# Side-chain recognition between a minibinder and TetC

The surface covered on TetC, a protein of the bacterial transposon Tn10, was mostly helical, with a few adjoining loop residues. It mixed nonpolar side chains and tyrosines with threonines, amides and charged groups. An 85-residue minibinder lay across it, and each variant was compared with the baseline, meaning the best design up to that point. Nothing here was measured: every structure and outcome was computed.

Target sequence: MENKNHQQENFKSTYQSLVNSARILFVEKGYQAVSIDEISGKALVTKGAFYHHFKNKKQLLSACYKQQLIMIDAYITTKTDLTNGWSALESIFEHYLDYIIDNNKNLIPIQEVMPIIGWNELEKISLEYITGKVNAIVSKLIQENQLKAYDSDVLKNLLNGWFMHIAIHAKNLKELADKKGQFIAIYRGFLLSLKDK

Starting binder sequence: SDKLPKKEMEELLAIAKKIFKKYGVKGVTDQQAKALITLVALNVSFGFDFALEEAEKLFGKKIVKDLKKEVEKVVKRVNKEIAEN

The two are predicted to dock like this:
């Protein structure tokens, strides 16, 4: 049975309304062109309600980007059997690349985010999602003696570097789409080179 | 916060398993089911239409429709508790 959408929308939290409104505006107009007044207006809340949740527009951008990473992570996780470490590493990168290519128009570019919130905050957010997943899988493969005896941090940094490269170049959508097969093939070759046989 | 609390996620996980059984869906891990719940919750809480579209592509419209009704109930309850706190 259809739930009455008006009644449910009336119970959305102010936090959720602000994040959703800001995300839409940041994607549509870019961070610098969007004002707190515009965000508050679209969310149907006062500026006072805004400042109850967020110190400034920068903090709200961080929340929006975190939501974007949650979405990407959930998408990849629905398509990946995380119990199979090698298969999972292959699958995660391929699905990440697919998602970036297919959903580019709904993404806040990392070029808008990184200069505003900084590397420390970006790294912190990323560790809770895709980066953390890659790190956990690598740790498990090391524990199972399935990787060549390289330094754990070097392995993790290099593997996550593949994902960072795609994120940085997401605005170059045509290149990513045209060369998708090459990215996947070379990535798989890289993974095989790490295997301890 | 941006994520469902642990208790509410476990509640929805149990519900999702019943929905999968209802429609004959097999082989969905707990992590995959939690990710599906997250996609639907992003739509319910933040209006991420493409999250719902992706969920429907992956699991079918009937499963997502049933799950969305249950997520709406849980999100409404969580939001009420936050507002009262």
């Amino acid at each position: 049975m259809e739930n009455k959408n008006h009644q449910q929308e009336n119970f959305k939290s102010t936090y959720q309304s602000l994040v959703n409104s800001a995300r839409i505006l940041f994607v549509e107009k870019g961070y610098q062109a969007v004002s707190i007044d515009e965000i508050s207006g679209k969310a149907l809340v006062t500026k006072g309600a805004f400042y109850h949740h967020f110190k400034n527009k920068k903090q709200l951008l961080s929340a929006c980007y975190k939501q974007q990473l949650i979405m990407i992570d959930a998408y990849i996780t629905t398509k990946t059997d995380l119990t199979n470490g090698w298969s999972a590493l292959e699958s995660i990168f391929e699905h990440y690349l697919d998602y970036i290519i297919d959903n580019n128009k709904n993404l806040i570019p990392i070029q808008e985010v990184m200069p505003i919130i900084g590397w420390n905050e970006l790294e912190k957010i990323s560790l809770e999602y895709i980066t953390g997943k890659v790190n956990a899988i690598v740790s498990k493969l090391i524990q199972e003696n399935q990787l060549k005896a390289y330094d754990s941090d070097v392995l993790k940094n290099l593997l996550n570097g593949w994902f960072m490269h795609i994120a940085i170049h997401a605005k170059n959508l045509k290149e990513l789409a045209d060369k998708k097969g090459q990215f996947i093939a070379i990535y798989r070759g890289f993974l095989l080179s790490l295997k301890d046989k | 916060s941006d994520k469902l609390p642990k208790k509410e996620m476990e509640e929805l996980l149990a519900i999702a398993k019943k929905i999968f059984k209802k429609y004959g869906v097999k082989g969905v891990t707990d992590q995959q089911a939690k990710a599906l719940i997250t996609l639907v919750a992003l739509n319910v809480s933040f209006g991420f239409d493409f999250a719902l579209e992706e969920a429907e592509k992956l699991f079918g419209k009937k499963i997502v429709k049933d799950l969305k009704k249950e997520v709406e109930k849980v999100v409404k309850r969580v939001n009420k508790e936050i507002a009262e706190n």

## Trial 1. Aspartate in place of Asn79

Against the target, aspartate in place of Asn79 made for a worse predicted binder. The asparagine, in the binder's fourth helix, had formed a hydrogen bond with target Gln16, and the variant could not be placed reliably. Aspartate has a similar shape but is charged and lacks the amide's hydrogen-bond donor, and either difference may have mattered.

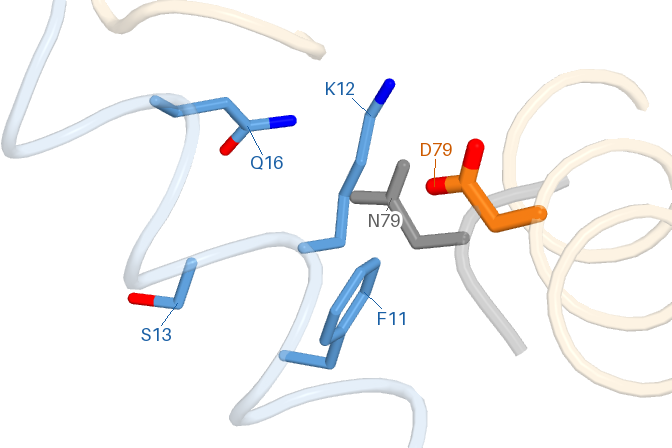
Aspartate (orange) in place of binder Asn79 (gray), with target Phe11, Lys12, Ser13 and Gln16 in blue. Only one of the repeated predictions is pictured each time, with dashes for its possible hydrogen bonds; only those that persist from model to model count as bonds in the text.

## Trial 2. Aspartate in place of Phe46

It seemed that aspartate in place of Phe46 left predicted affinity lower. From the binder's second helix, the ring had rested against target Gln16, Val19 and Gln67, while the backbone hydrogen-bonded to target Asn20. No dependable binding mode emerged for the variant. A small carboxylate, costly to strip of water, was probably a poor substitute for a broad nonpolar face.

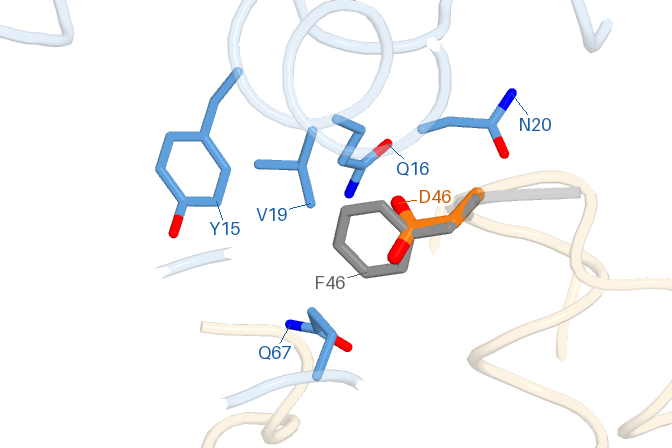
Aspartate in place of binder Phe46, laid onto the baseline pose beside target Tyr15, Gln16, Val19, Asn20 and Gln67.

## Trial 3. Histidine in place of Glu54

With histidine in place of Glu54, the modelled complex held together far more tightly than the baseline. Glutamate, in the binder's third helix, had touched only target Tyr75. Histidine kept that contact, reached target Met71 and Tyr99, and formed a hydrogen bond with Tyr99. A largely neutral ring able to both pack and hydrogen-bond plausibly suited this patch of methionine and tyrosines.

Elsewhere, binder Leu58 gained contact with target Tyr75, while binder Asp2, Ala35 and Ser45 eased away from target Tyr15, Thr78 and Gln16, respectively. This variant became the baseline.

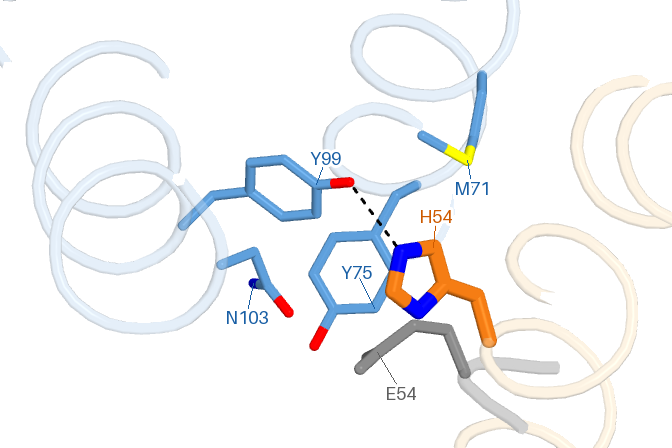
Histidine in place of binder Glu54, with target Met71, Tyr75, Tyr99 and Asn103.

## Trial 4. Leucine in place of Phe46

Leucine in place of Phe46 was predicted to make a far worse binder. In the baseline, the ring lay against target Tyr15 as well as Gln16, Val19 and Gln67, whereas the leucine variant had no well-defined position. Nonpolar character alone was apparently insufficient without the ring's reach and flatness.

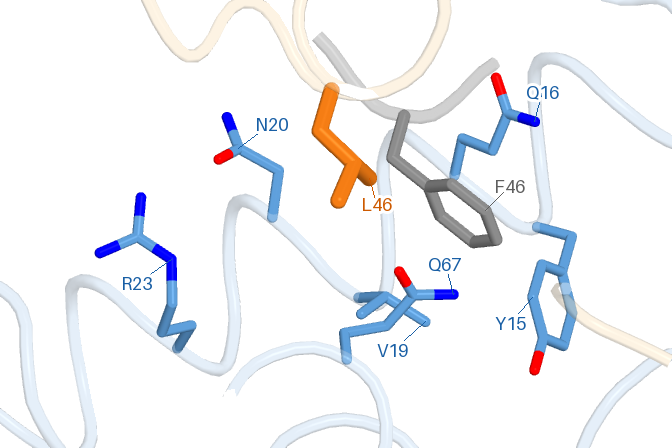
Leucine in place of binder Phe46, with target Tyr15, Gln16, Val19 and Gln67.

## Trial 5. Aspartate in place of Gln32

Aspartate in place of Gln32 appeared to leave computed affinity much lower. This glutamine, in the binder's second helix, had leaned on target Thr78 and hydrogen-bonded to the backbone of Thr80 in a target loop. The variant's placement was uncertain. Being shorter and unable to donate a hydrogen bond, an aspartate side chain may have failed to engage that loop.

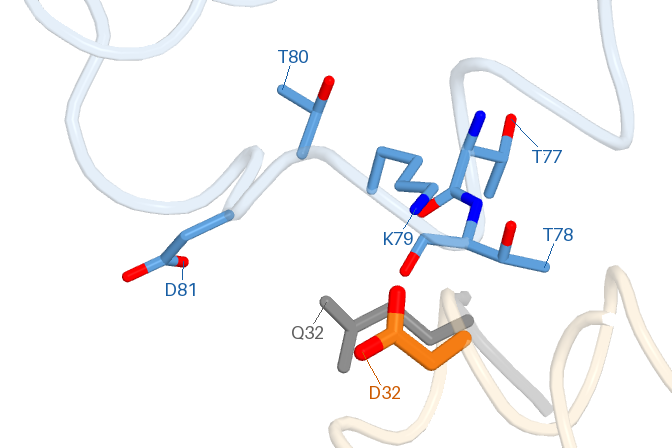
Aspartate in place of binder Gln32, with target residues Thr77 through Asp81.

## Trial 6. Histidine in place of Ser45

The variant with histidine in place of Ser45 was predicted to bind far less tightly than the baseline. Serine, in the binder's second helix, had only grazed target Gln16, yet the variant yielded no trustworthy complex. So faint a contact did not explain the loss, although a bulky ring next to binder Phe46 may have caused crowding.

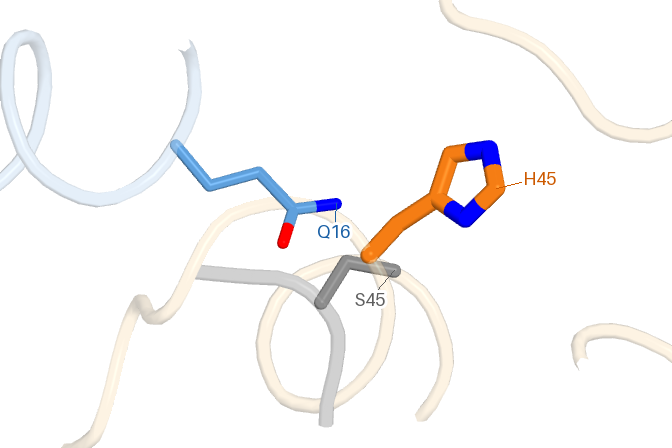
Histidine in place of binder Ser45, with target Gln16.

## Trial 7. Tryptophan in place of Phe48

Against the target, tryptophan in place of Phe48 made for a poorer predicted binder. From the loop between the binder's second and third helices, phenylalanine had contacted target Arg23, Gln67 and Met71. Tryptophan kept these and added target Gln68.

Binder Asp2 and Ala35 regained their earlier contacts, and binder Phe46 settled against target Asn20 but left Tyr15. Binder His54 lost both its packing against target Met71 and its hydrogen bond to Tyr99. The larger ring may have disturbed its neighbours more than its extra surface was worth.

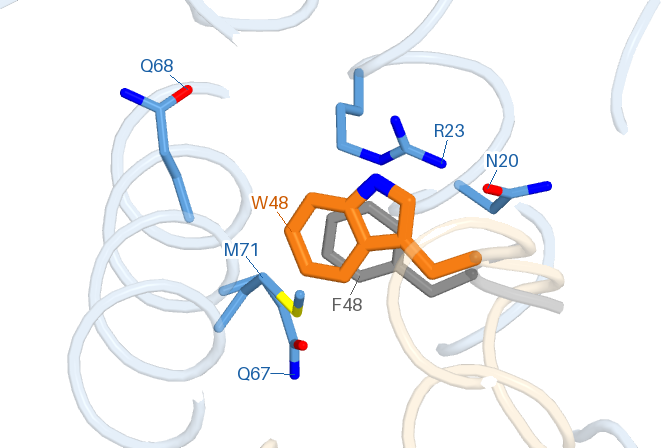
Tryptophan in place of binder Phe48, with target Arg23, Gln67, Gln68 and Met71.

## Trial 8. Glutamine in place of Phe46

It seemed that glutamine in place of Phe46 left predicted affinity far lower. No credible arrangement replaced the one in which the ring met target Tyr15, Gln16, Val19 and Gln67. Although the target offered amides here, a flexible polar side chain apparently could not stand in for aromatic packing.

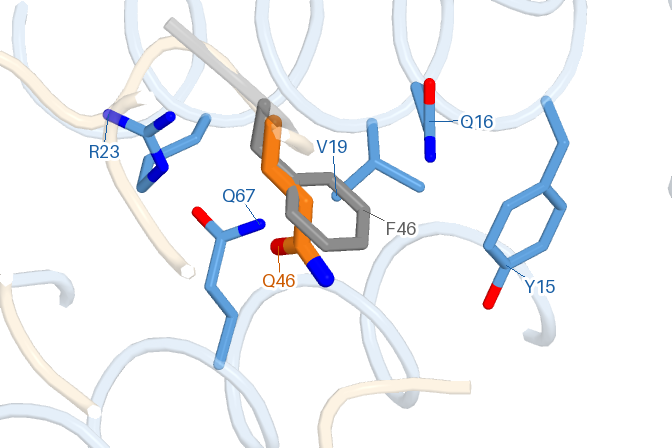
Glutamine in place of binder Phe46, laid onto the baseline pose beside target Tyr15, Gln16, Val19 and Gln67.

## Trial 9. Asparagine in place of Lys3

With asparagine in place of Lys3, the modelled complex was much weaker than the baseline. Lysine had reached from the binder's N-terminal loop to target Tyr129, whereas asparagine merely brushed target Gln67 and Ile70. Binder Leu39 also lost contact with target Met71, and binder Phe46 lost its backbone hydrogen bond to target Asn20. Lysine's long, positively charged chain suits an aromatic partner and may have steadied the wider interface.

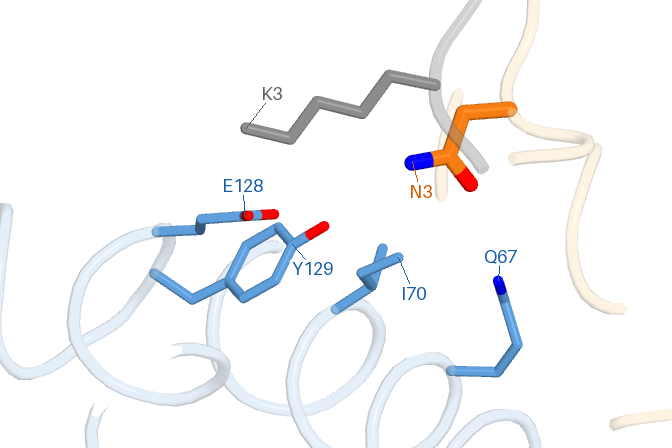
Asparagine in place of binder Lys3, with target Gln67, Ile70, Glu128 and Tyr129.

## Trial 10. Aspartate in place of Phe46, alongside His54

Aspartate in place of Phe46, now in a design carrying His54, made for a far worse predicted binder. Without the ring that had covered target Tyr15, Gln16, Val19 and Gln67, the variant found no convincing fit. Binder His54 evidently could not compensate for its removal.

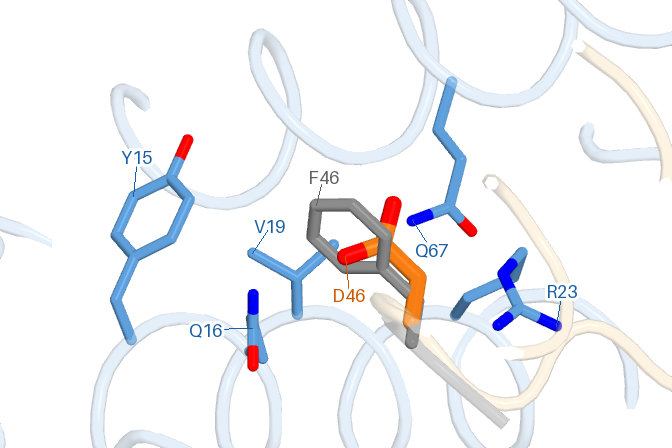
Aspartate in place of binder Phe46, laid onto the baseline pose beside target Tyr15, Gln16, Val19, Arg23 and Gln67.

## Trial 11. Asparagine in place of Phe48

Asparagine in place of Phe48 appeared to leave computed affinity higher. The smaller loop residue stayed against target Arg23, gave up Met71, and exchanged packing against target Gln67 for a hydrogen bond. Binder Ala35 also regained contact with target Thr78. Taken with the tryptophan result, this suggested that a polar partner for Gln67 was worth more here than aromatic bulk. Asn48 joined His54 in the baseline.

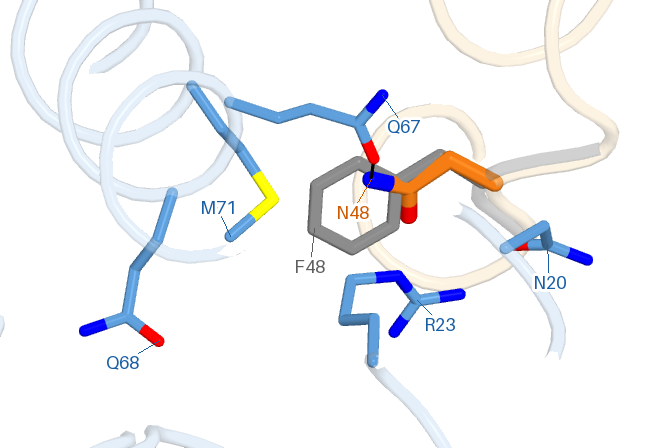
Asparagine in place of binder Phe48, with target Arg23, Gln67 and Met71.

## Trial 12. Glutamine in place of Ser45

The variant with glutamine in place of Ser45 was expected to bind less tightly than the baseline. Like serine, glutamine only skimmed target Gln16, and binder Ala35 lost its contact with target Thr78. As with histidine, added size brought no benefit, which suggested that a small residue suited this position.

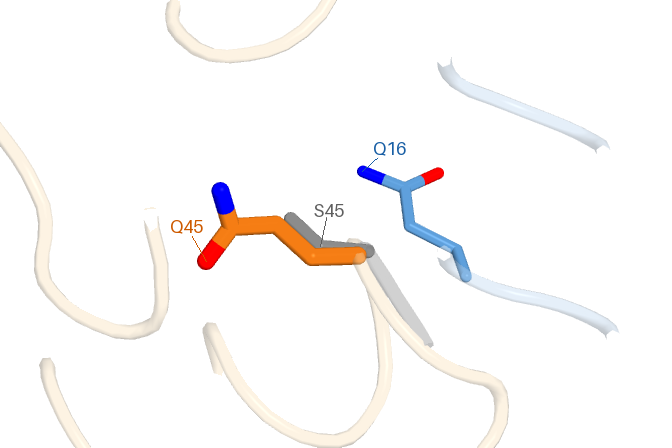
Glutamine in place of binder Ser45, with target Gln16.

## Trial 13. Histidine in place of Ala83

Against the target, histidine in place of Ala83 made for essentially unchanged predicted binding. Alanine, in the binder's fourth helix, had touched target Asn5 and Gln8. Histidine added contact with target Glu9 and hydrogen bonds to the backbone of Asn5 and Glu9, while binder Phe59 lost contact with target Thr78. Gains and losses may have cancelled, and the baseline kept alanine.

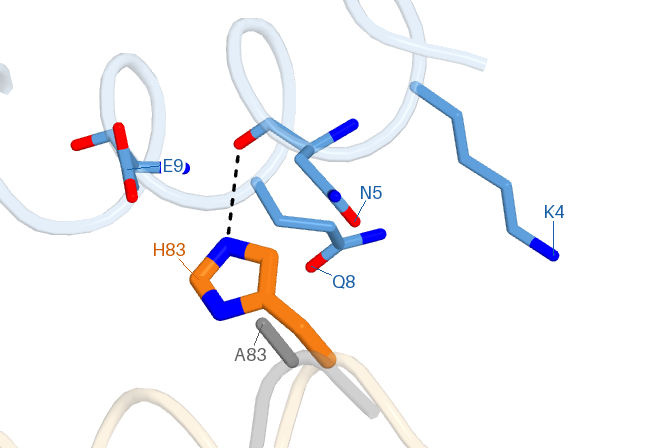
Histidine in place of binder Ala83, with target Lys4, Asn5, Gln8 and Glu9.

## Trial 14. Valine in place of Leu58

It seemed that valine in place of Leu58 left predicted affinity higher. Leucine, in the binder's third helix, had lain against target Tyr75, Thr78 and Lys79. Valine retained Tyr75 and Lys79 only, and binder Gln32 lost a hydrogen bond to the backbone of target Thr78. These losses did not explain the improvement. Val58 was carried into the baseline.

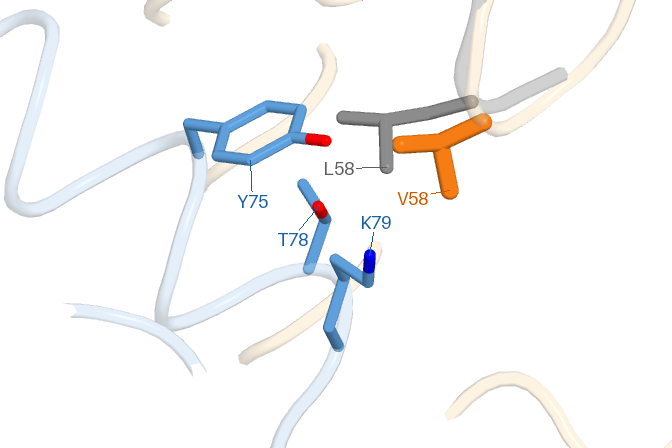
Valine in place of binder Leu58, with target Tyr75, Thr78 and Lys79.

## Trial 15. Tyrosine in place of Lys57

With tyrosine in place of Lys57, the modelled complex held far less tightly than the baseline. Lysine, in the binder's third helix, had made glancing contact with target Tyr75 and Asp102, while tyrosine found no lasting partner. Binder Val58, Asn79 and Ala83 lost their packing against target Lys79, Lys12 and Asn5, respectively, although Asn79 gained a hydrogen bond to the backbone of target Phe11. Lysine's charge may have attracted target Asp102 even without close contact.

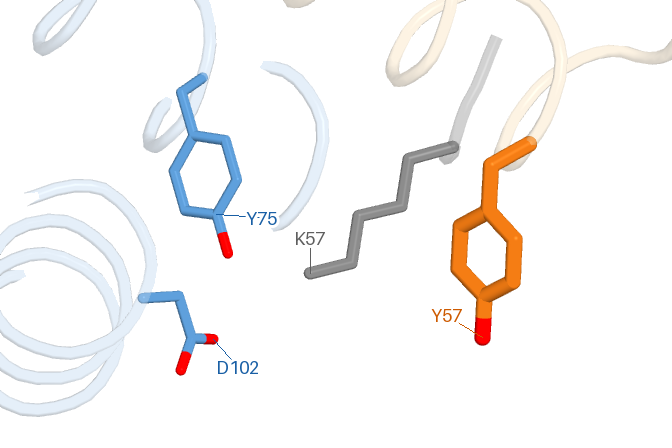
Tyrosine in place of binder Lys57, with target Tyr75 and Asp102.

## What the predictions favored

The best design of the series carried His54, Asn48 and Val58. It ranked far above the starting design, and its interface was predicted with confidence.

Final binder sequence: SDKLPKKEMEELLAIAKKIFKKYGVKGVTDQQAKALITLVALNVSFGNDFALEHAEKVFGKKIVKDLKKEVEKVVKRVNKEIAEN

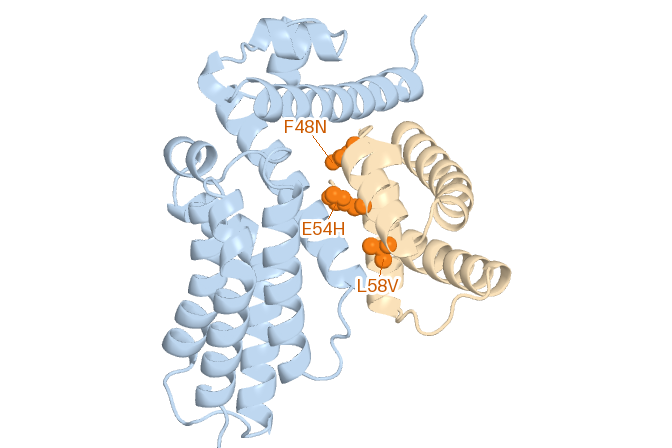
The final complex, with the target pale blue, the binder pale orange, and binder side chains Asn48, His54 and Val58 as orange spheres.

In that design, binder Ala35, Thr38, Leu39 and Leu42 formed a largely nonpolar face against the target helix bearing Ile70, Met71 and Ala74, though none of them was varied. Around this face, the predictions favored phenylalanine at binder position 46, against target Tyr15 and Val19, and histidine at 54, where it packed among target Met71, Tyr75 and Tyr99 and hydrogen-bonded to Tyr99. They preferred a small amide at binder position 48 to pair with target Gln67, and valine over leucine at 58. They also favored keeping the binder's amides at 32 and 79, its lysines at 3 and 57, and its small serine at 45.

The predictions argued against aspartate at binder positions 32, 46 and 79, every tested alternative to the ring at 46, and added bulk at 45 or 48. Extra contacts alone, as with tryptophan at 48 or histidine at 83, did not bring tighter predicted binding.